Scientist: The target is an Hpt domain-containing protein from Lachnospiraceae, and the design is a 94-residue minibinder.

Target sequence: MTLQELYEKLGGNYEGILERFGKEERIQRFVLLFLKDDSYDLFLGEFEKQNISEAFRAIHTLKGVCMNLGFEALFAPVNEITEALRREDLQKGEEWKESLVSEYKRHIELIRKYERECHGC

Starting binder: MLRERLVEALKELAERHNLTLTASEDGDEFTLEKQDNHYQIEIIVSFSNSESDALIFVSTSKKSRFFTYSGDDDEGDEEEVDRIVKEIEEIVEQ

The two are predicted to dock like this:
């Protein structure tokens, strides 16, 4: 599977982020490093404690990562939760949580499949 | 301007913590790193080609985390640059 094929399966914006960073190898490295990022786990933990300030900071970081990596499908629930927590609207954030969990899991599974199939990564 | 501020702050961080700083030929990517017997620190910074946006990955033996900065989205807030650098240093210090 190529990096472009991965982005097609993710529902991401490959051409946009290639234009933004200029080099596919930089994109590939950060896509693989996404598997090691802790902002998602931090968000879930802080959100369940109702610690709005830390939950917001974590989901806002994840929003920035999605924007920089062109993960448009994951960006959608991430952005909705970011804006909900900006308003301190925990109920609205909760409405989007399952969407976030589903899309995040799908992204991780596809990226791990890509990593296994990519020799020289 | 914000790219320069972030780069200068990262250079100072590298000096404070004895990290080796390497820049790419095009100047758009930086790596700060240190590896001792049982401990490692790696910070990878990638700037967009034409913008002050930054994607930063910090990895130590204990923790890995992204940081992001967007001149367009976050308005180039000096407080956000300072907050990012402080959080990076906290991770570096464990």
């Amino acid at each position: 599977m190529t990096l472009q094929e991965l982005y097609e399966k993710l529902g991401g914006n490959y051409e946009g982020i290639l234009e933004r960073f200029g080099k596919e190898e930089r994109i590939q490295r950060f896509v693989l490093l996404f598997l090691k990022d802790d902002s998602y786990d931090l968000f879930l933990g802080e959100f369940e404690k109702q610690n709005i300030s830390e939950a917001f900071r974590a989901i806002h970081t994840l929003k920035g990562v999605c924007m920089n990596l062109g993960f448009e499908a994951l960006f959608a629930p991430v952005n909705e939760i970011t804006e909900a927590l900006r308003r301190e609207d925990l109920q609205k954030g909760e409405e989007w949580k399952e969407s976030l969990v589903s899309e995040y899991k799908r992204h991780i599974e596809l990226i791990r499949k890509y990593e296994r199939e990519c020799h020289g990564c | 301007m914000l790219r320069e501020r972030l780069v200068e702050a990262l250079k100072e961080l590298a000096e404070r913590h004895n990290l080796t700083l390497t820049a790419s030929e095009d100047g758009d990517e930086f790596t700060l790193e240190k590896q001792d017997n049982h401990y490692q620190i790696e910070i990878i910074v990638s700037f967009s080609n034409s913008e002050s946006d930054a994607l930063i990955f910090v990895s130590t033996s204990k923790k890995s985390r992204f940081f992001t900065y967007s001149g367009d989205d976050d308005e180039g807030d000096e407080e956000e640059v300072d907050r990012i650098v402080k959080e990076i240093e906290e991770i570096v210090e464990q």

What does the site look like?

Colleague: It is mostly helical, with a hydrophobic patch (target F21, F30, L33, F34 and V65) ringed by charges, including target R20, R26, R29, D38 and R57. The binder covers it with strands. All structures and outcomes here are computed, not measured in an assay.

Scientist: Does the variant with I44Y, F47W, R83Q and E87L retain, exceed or fall short of the starting binding?

Colleague: It is predicted to fall far short. Binder Y44 additionally reaches target L33, but L87 gives up the salt bridge to target R57, and binder S24 and E29 release target R26. No single swap can be blamed.

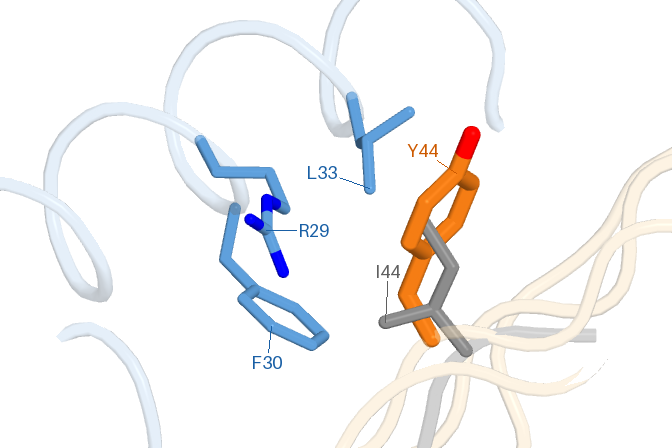
I44Y, with the old side chain gray, the new one orange, and target R29, F30 and L33 blue. Here and below, any dashes link polar atoms that lie close in one sampled model; the text counts only contacts that most of the models share.

Scientist: Do S64N, F66L, D73E and E87D make a better binder?

Colleague: No, predicted binding is about the same, so the start stays. Leucine at binder 66 keeps phenylalanine's hydrophobic partners. Binder N64 gains backbone hydrogen bonding with target D38, perhaps offsetting the shorter D87's lost bridge to target R57.

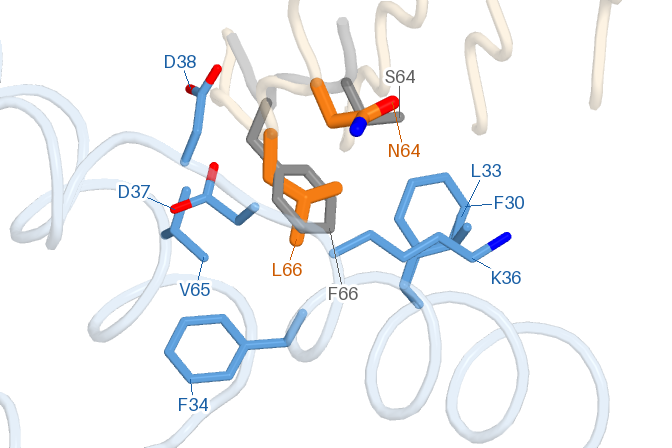
F66L and S64N beside target F30, L33, F34, K36 and D38.

Scientist: Is the version with D28S, S64T, F66M and R83Y better than the start?

Colleague: No, they are predicted to be on par, and it is set aside. Methionine, also hydrophobic, covers the same patch. Binder T64 bonds to the backbone of target D38, while binder D26 loses its bridge to target R26.

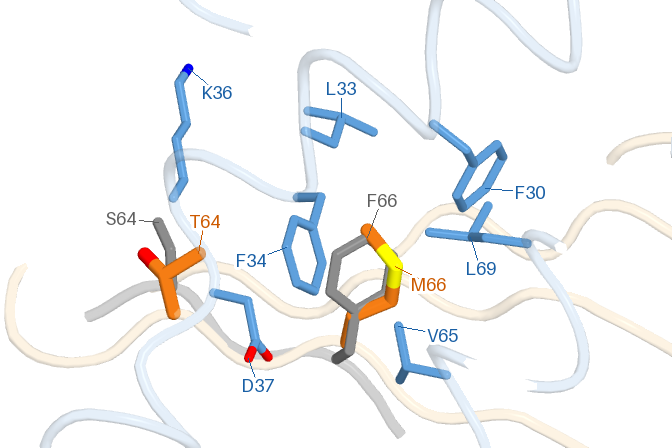
F66M and S64T beside target F30, L33, F34 and K36.

Scientist: What are N49K and S64A likely to do to binding?

Colleague: Likely enhance it, by the prediction, making this the best design so far. Binder 49 loses its backbone bond to target R20, which now hydrogen-bonds to binder S46 and F47. Binder A64 only grazes target K36. These contacts don't clearly explain the gain.

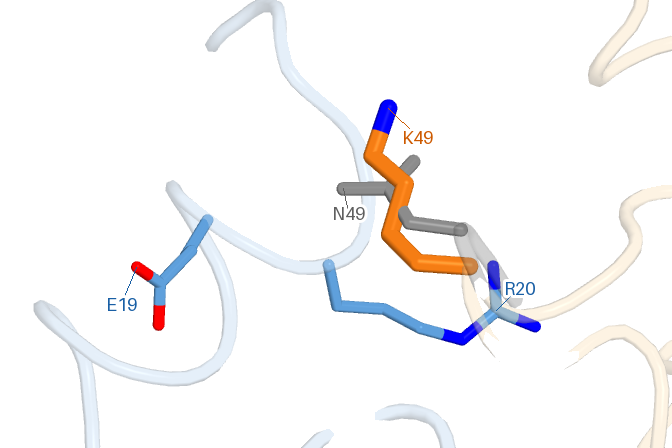
N49K near target E19 and R20, with the old binder laid onto the new pose.

Scientist: How does binding shift, if at all, with S46L and S70N?

Colleague: It shifts downward in the prediction, so neither is kept. Binder L46 lies against target F21, R26 and F30, and binder N70 bonds to target N68. However, binder 46 and 47 lose their hydrogen bonds to target R20, which may outweigh those gains.

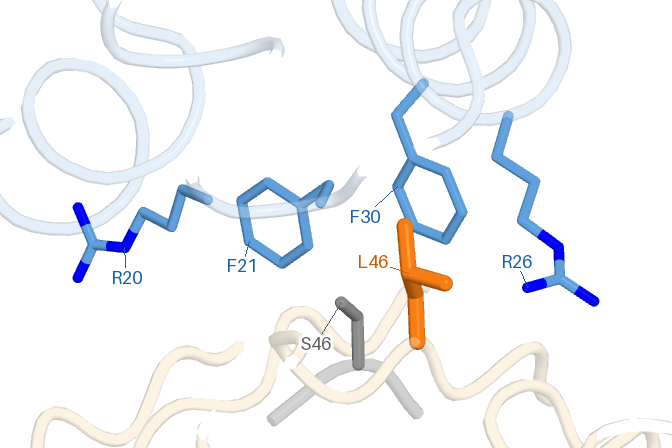
S46L among target R20, F21, R26 and F30.

Scientist: Do S46L, F66L, T68S and S70N together match, exceed or fall short of the best design so far?

Colleague: They exceed it in predicted binding, and all four carry forward. Binder L66 keeps the hydrophobic contacts, while S68 adds hydrogen bonds to target N68 and the backbone of target G64. Only F66L and T68S separate this step from the previous one, so that pair makes the difference here, perhaps because smaller side chains let the strand settle closer.

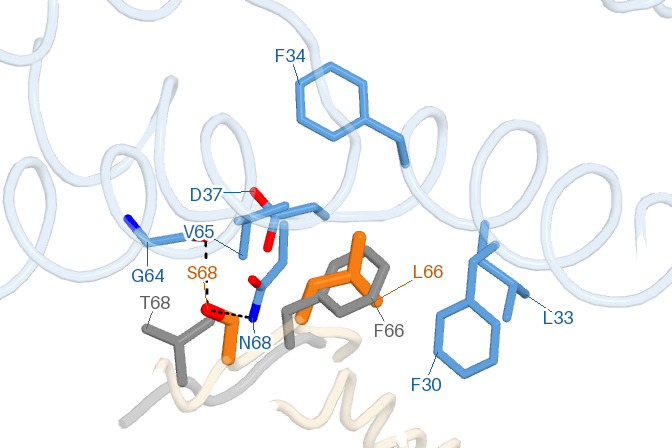
F66L and T68S beside target F30, F34, G64, V65 and N68.

Scientist: Do L46W, K49Y, D53Y and F57W improve on that?

Colleague: No, predicted binding is much worse. Binder W46 reaches target R20, but Y49 loses the backbone bond to that arginine and Y53 loses the salt bridge. Binder W57 finds no new partners. Aromatic bulk seems a poor substitute for those polar links.

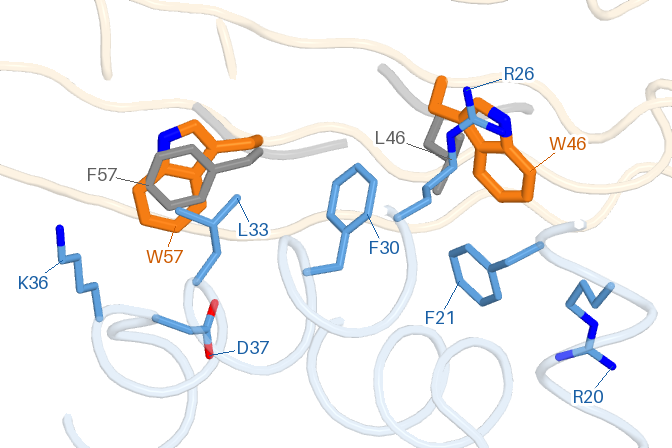
L46W and F57W beside target R20, F21, F30, L33 and K36.

Scientist: Is the A54S and I56W version a better binder?

Colleague: No, it is predicted to be far poorer. Binder 54 loses its backbone bond to target N68, and W56, like the isoleucine, only brushes target F30. Binder A64 also loses its bond to target D38, suggesting that the sheet shifts.

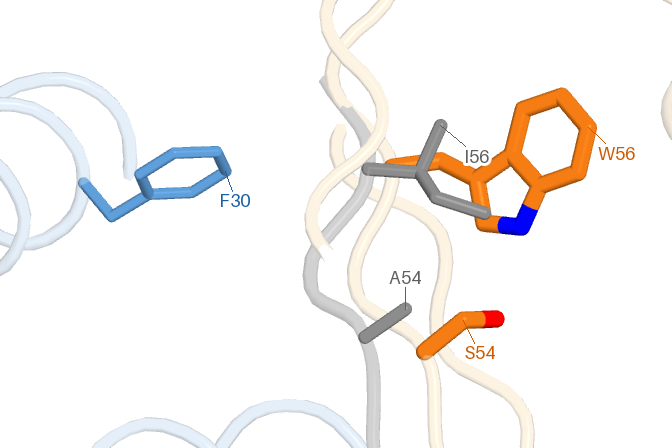
A54S and I56W near target F30.

Scientist: What are D26E, S48W, K49N and S68V likely to do?

Colleague: Greatly diminish predicted binding. Binder V68 lacks serine's hydroxyl and loses the bonds to target G64 and N68. Binder E26 bridges to target K23 but no longer R26, and binder N49 drops the backbone bond to target R20. Wider packing by binder W48 apparently cannot compensate.

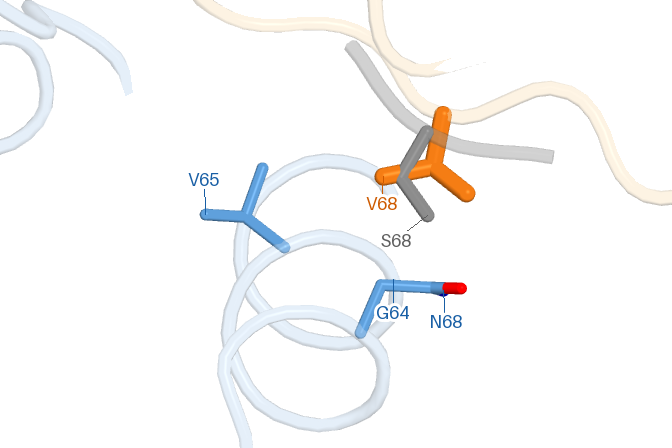
S68V beside target G64, V65 and N68.

Scientist: How does binding shift with I56V, L66K, S68V and E87A?

Colleague: Sharply downward, as modelled. Binder K66 leaves the hydrophobic patch, plausibly because burying a charge is costly, and the other three swapped residues hold no lasting contact with the target.

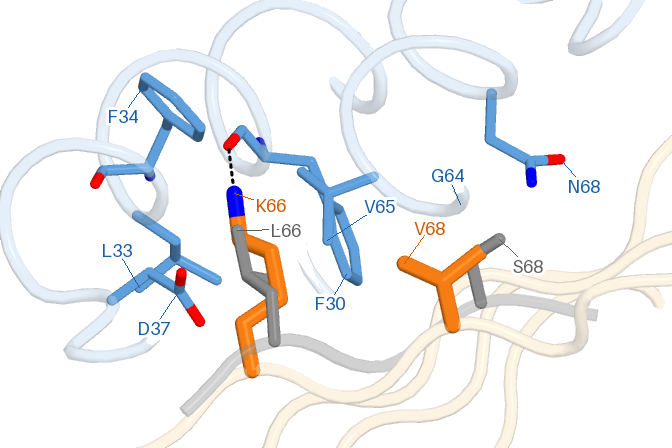
L66K and S68V with target F30, L33, F34, V65 and N68.

Scientist: With L46D, F57L, L66Y and E90L, does binding hold, rise or fall short?

Colleague: It is predicted to fall far short. The binder cannot be placed reliably, so its new contacts are unknown. Putting aspartate where leucine met target F21 and F30 could hurt, as could removing binder E90's bridge to target R57.

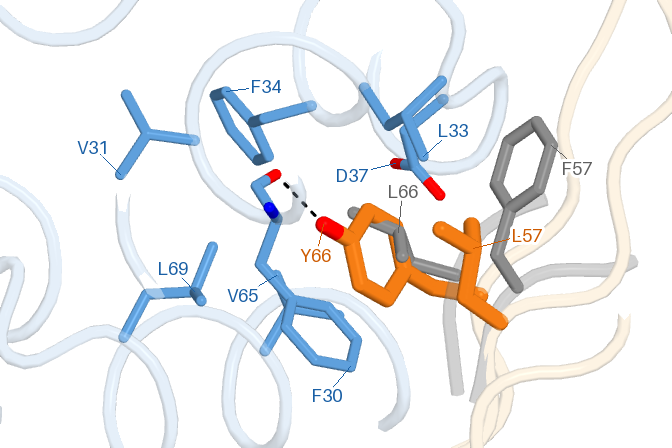
L66Y and F57L with target F30, L33, F34 and V65.

Scientist: Do E29L, I44T, F47Y and L55E make a better binder?

Colleague: No, a much worse one by prediction. Binder L29 cannot keep the salt bridges to target R26 and R29. Binder E55 gains one to target R20, but loses target F21 and L69 and puts a charge against target F30, probably an unfavorable trade.

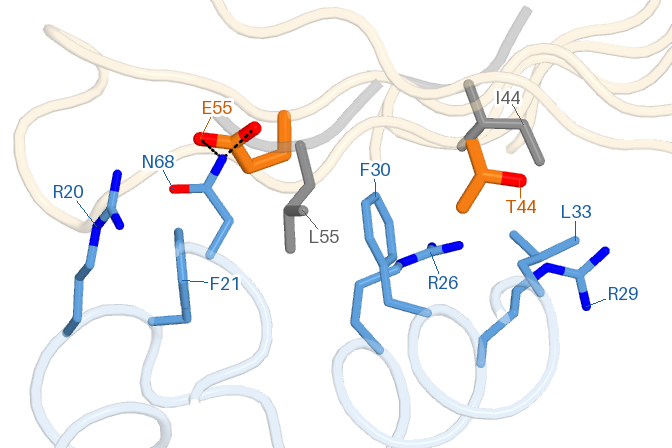
L55E and I44T among target R20, F21, R29, F30 and N68.

Scientist: Is the version with S24T, E42A, A64P and E80D any better?

Colleague: No, its computed binding is far poorer. Binder T24 still bonds to target R26, and binder 42 and 80 have little contact to lose. Proline has no amide hydrogen, and binder P64 loses the backbone bond to target D38, making it the likeliest cause.

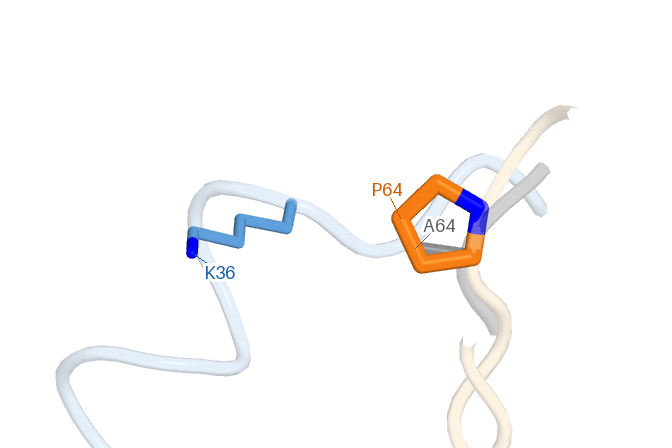
A64P beside target K36.

Scientist: What are L66Y and E87H likely to do?

Colleague: They are expected to diminish binding greatly. Binder Y66 keeps its packing and bonds to the backbone of target F30, while binder H87 loses the bridge to target R57. Losing that bridge is tolerated in the E87D step, so tyrosine's hydroxyl may suit the hydrophobic patch poorly despite its extra contacts.

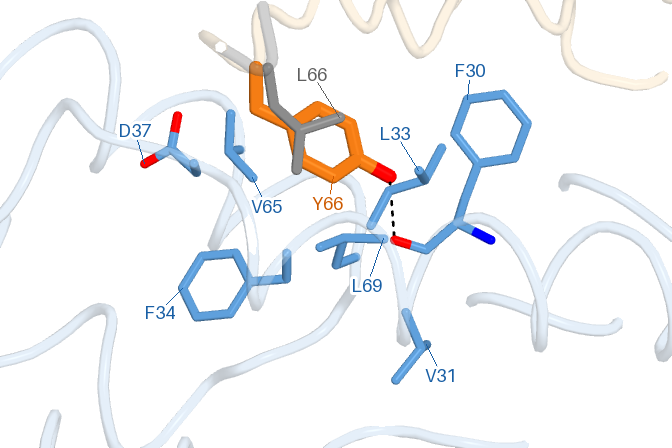
L66Y among target F30, L33, F34, V65 and L69.

Scientist: Which way does binding move, if at all, with L46A, K49L, L66F and S68T?

Colleague: Far downward, in the prediction. Binder 46, 49 and 66 keep their partners, though alanine offers less surface. Binder T68 loses the hydrogen bonds to target G64 and N68. This fits the earlier benefit of pairing binder L66 with S68, without isolating it.

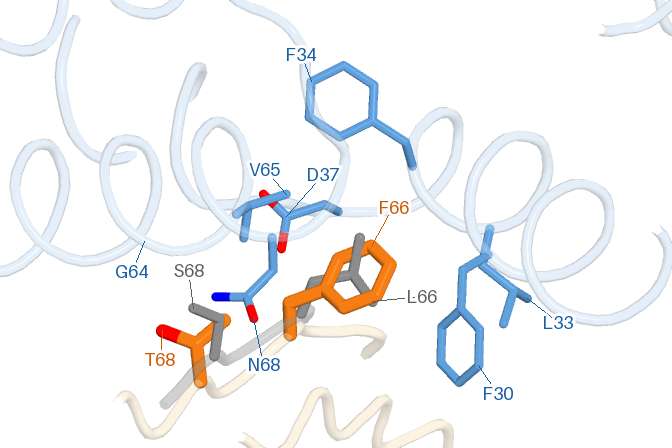
L66F and S68T beside target F30, F34, G64, V65 and N68.

Scientist: Do I44Q, F47I, Y69L and E87Q match, exceed or fall short of the best design so far?

Colleague: They exceed it in predicted binding and are kept. Binder Q44 eases off target F30, Q87 loses the bridge to target R57, and binder 69 retains its backbone bond to target N68. Binder S48 and D53 gain packing against target R20, but the contacts leave the improvement largely unexplained.

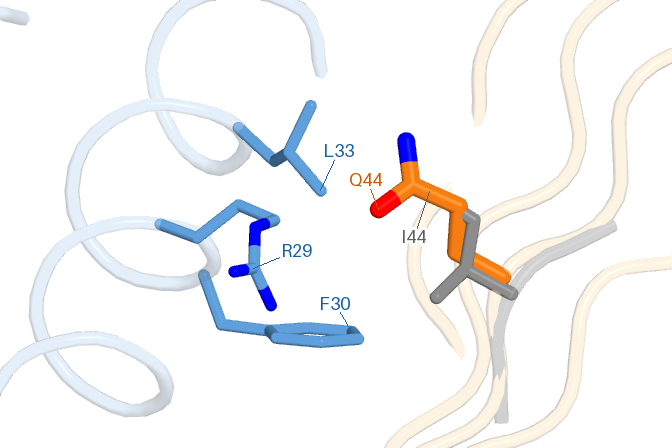
I44Q near target R29, F30 and L33.

Scientist: Do N18G and Q40V make that a better binder?

Colleague: No, predicted binding is essentially unchanged, so they are dropped. Neither position has a lasting target contact before or after, although binder Q44 picks up a hydrogen bond to target R29.

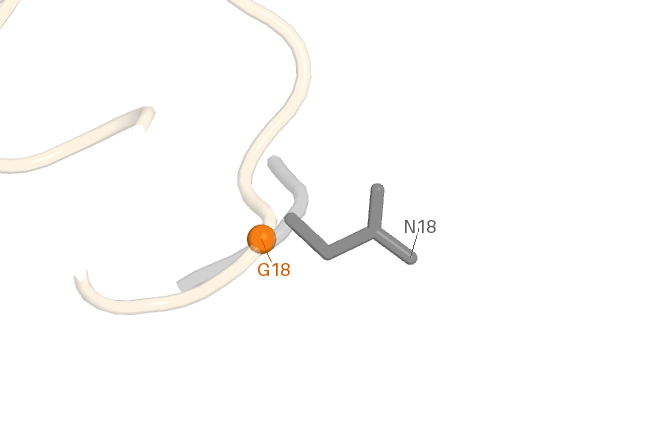
N18G, with no target residue close enough to be drawn.

Scientist: Which design comes out best overall?

Colleague: The one from the I44Q, F47I, Y69L and E87Q step, which also carries S46L, N49K, S64A, F66L, T68S and S70N. It is predicted to bind far better than the start, with a confidently modelled interface.

Final binder: MLRERLVEALKELAERHNLTLTASEDGDEFTLEKQDNHYQIEIQVLISKSESDALIFVSTSKKARLFSLNGDDDEGDEEEVDRIVKQIEEIVEQ

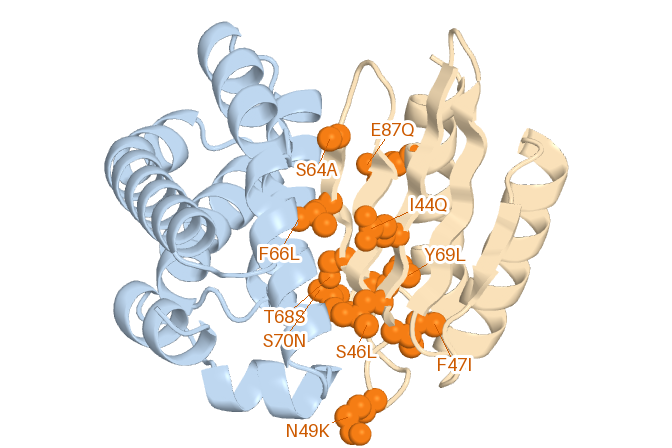
The final complex, with the target pale blue, the binder pale orange, and side chains that differ from the start as orange spheres.

Scientist: What does this target want from a binder?

Colleague: The predictions favor leucines at binder 46, 55 and 66, with F57 alongside, over the hydrophobic patch around target F30. Phenylalanine and methionine also appear tolerated at binder 66 early on, but the favored pairing is leucine there with serine at 68, bonding to target G64 and N68.

At the rim, they favor acidic binder D26 and E29 facing target K23, R26 and R29, plus backbone hydrogen bonds from binder 49 to target R20, binder 64 to target D38, and binder 54 and 69 to target N68.

They disfavor designs with charges at binder 46, 55 or 66, tyrosine at 66, valine at 68, proline at 64, or added tryptophans around the interface. Those swaps all come with others, so each individual warning is an inference.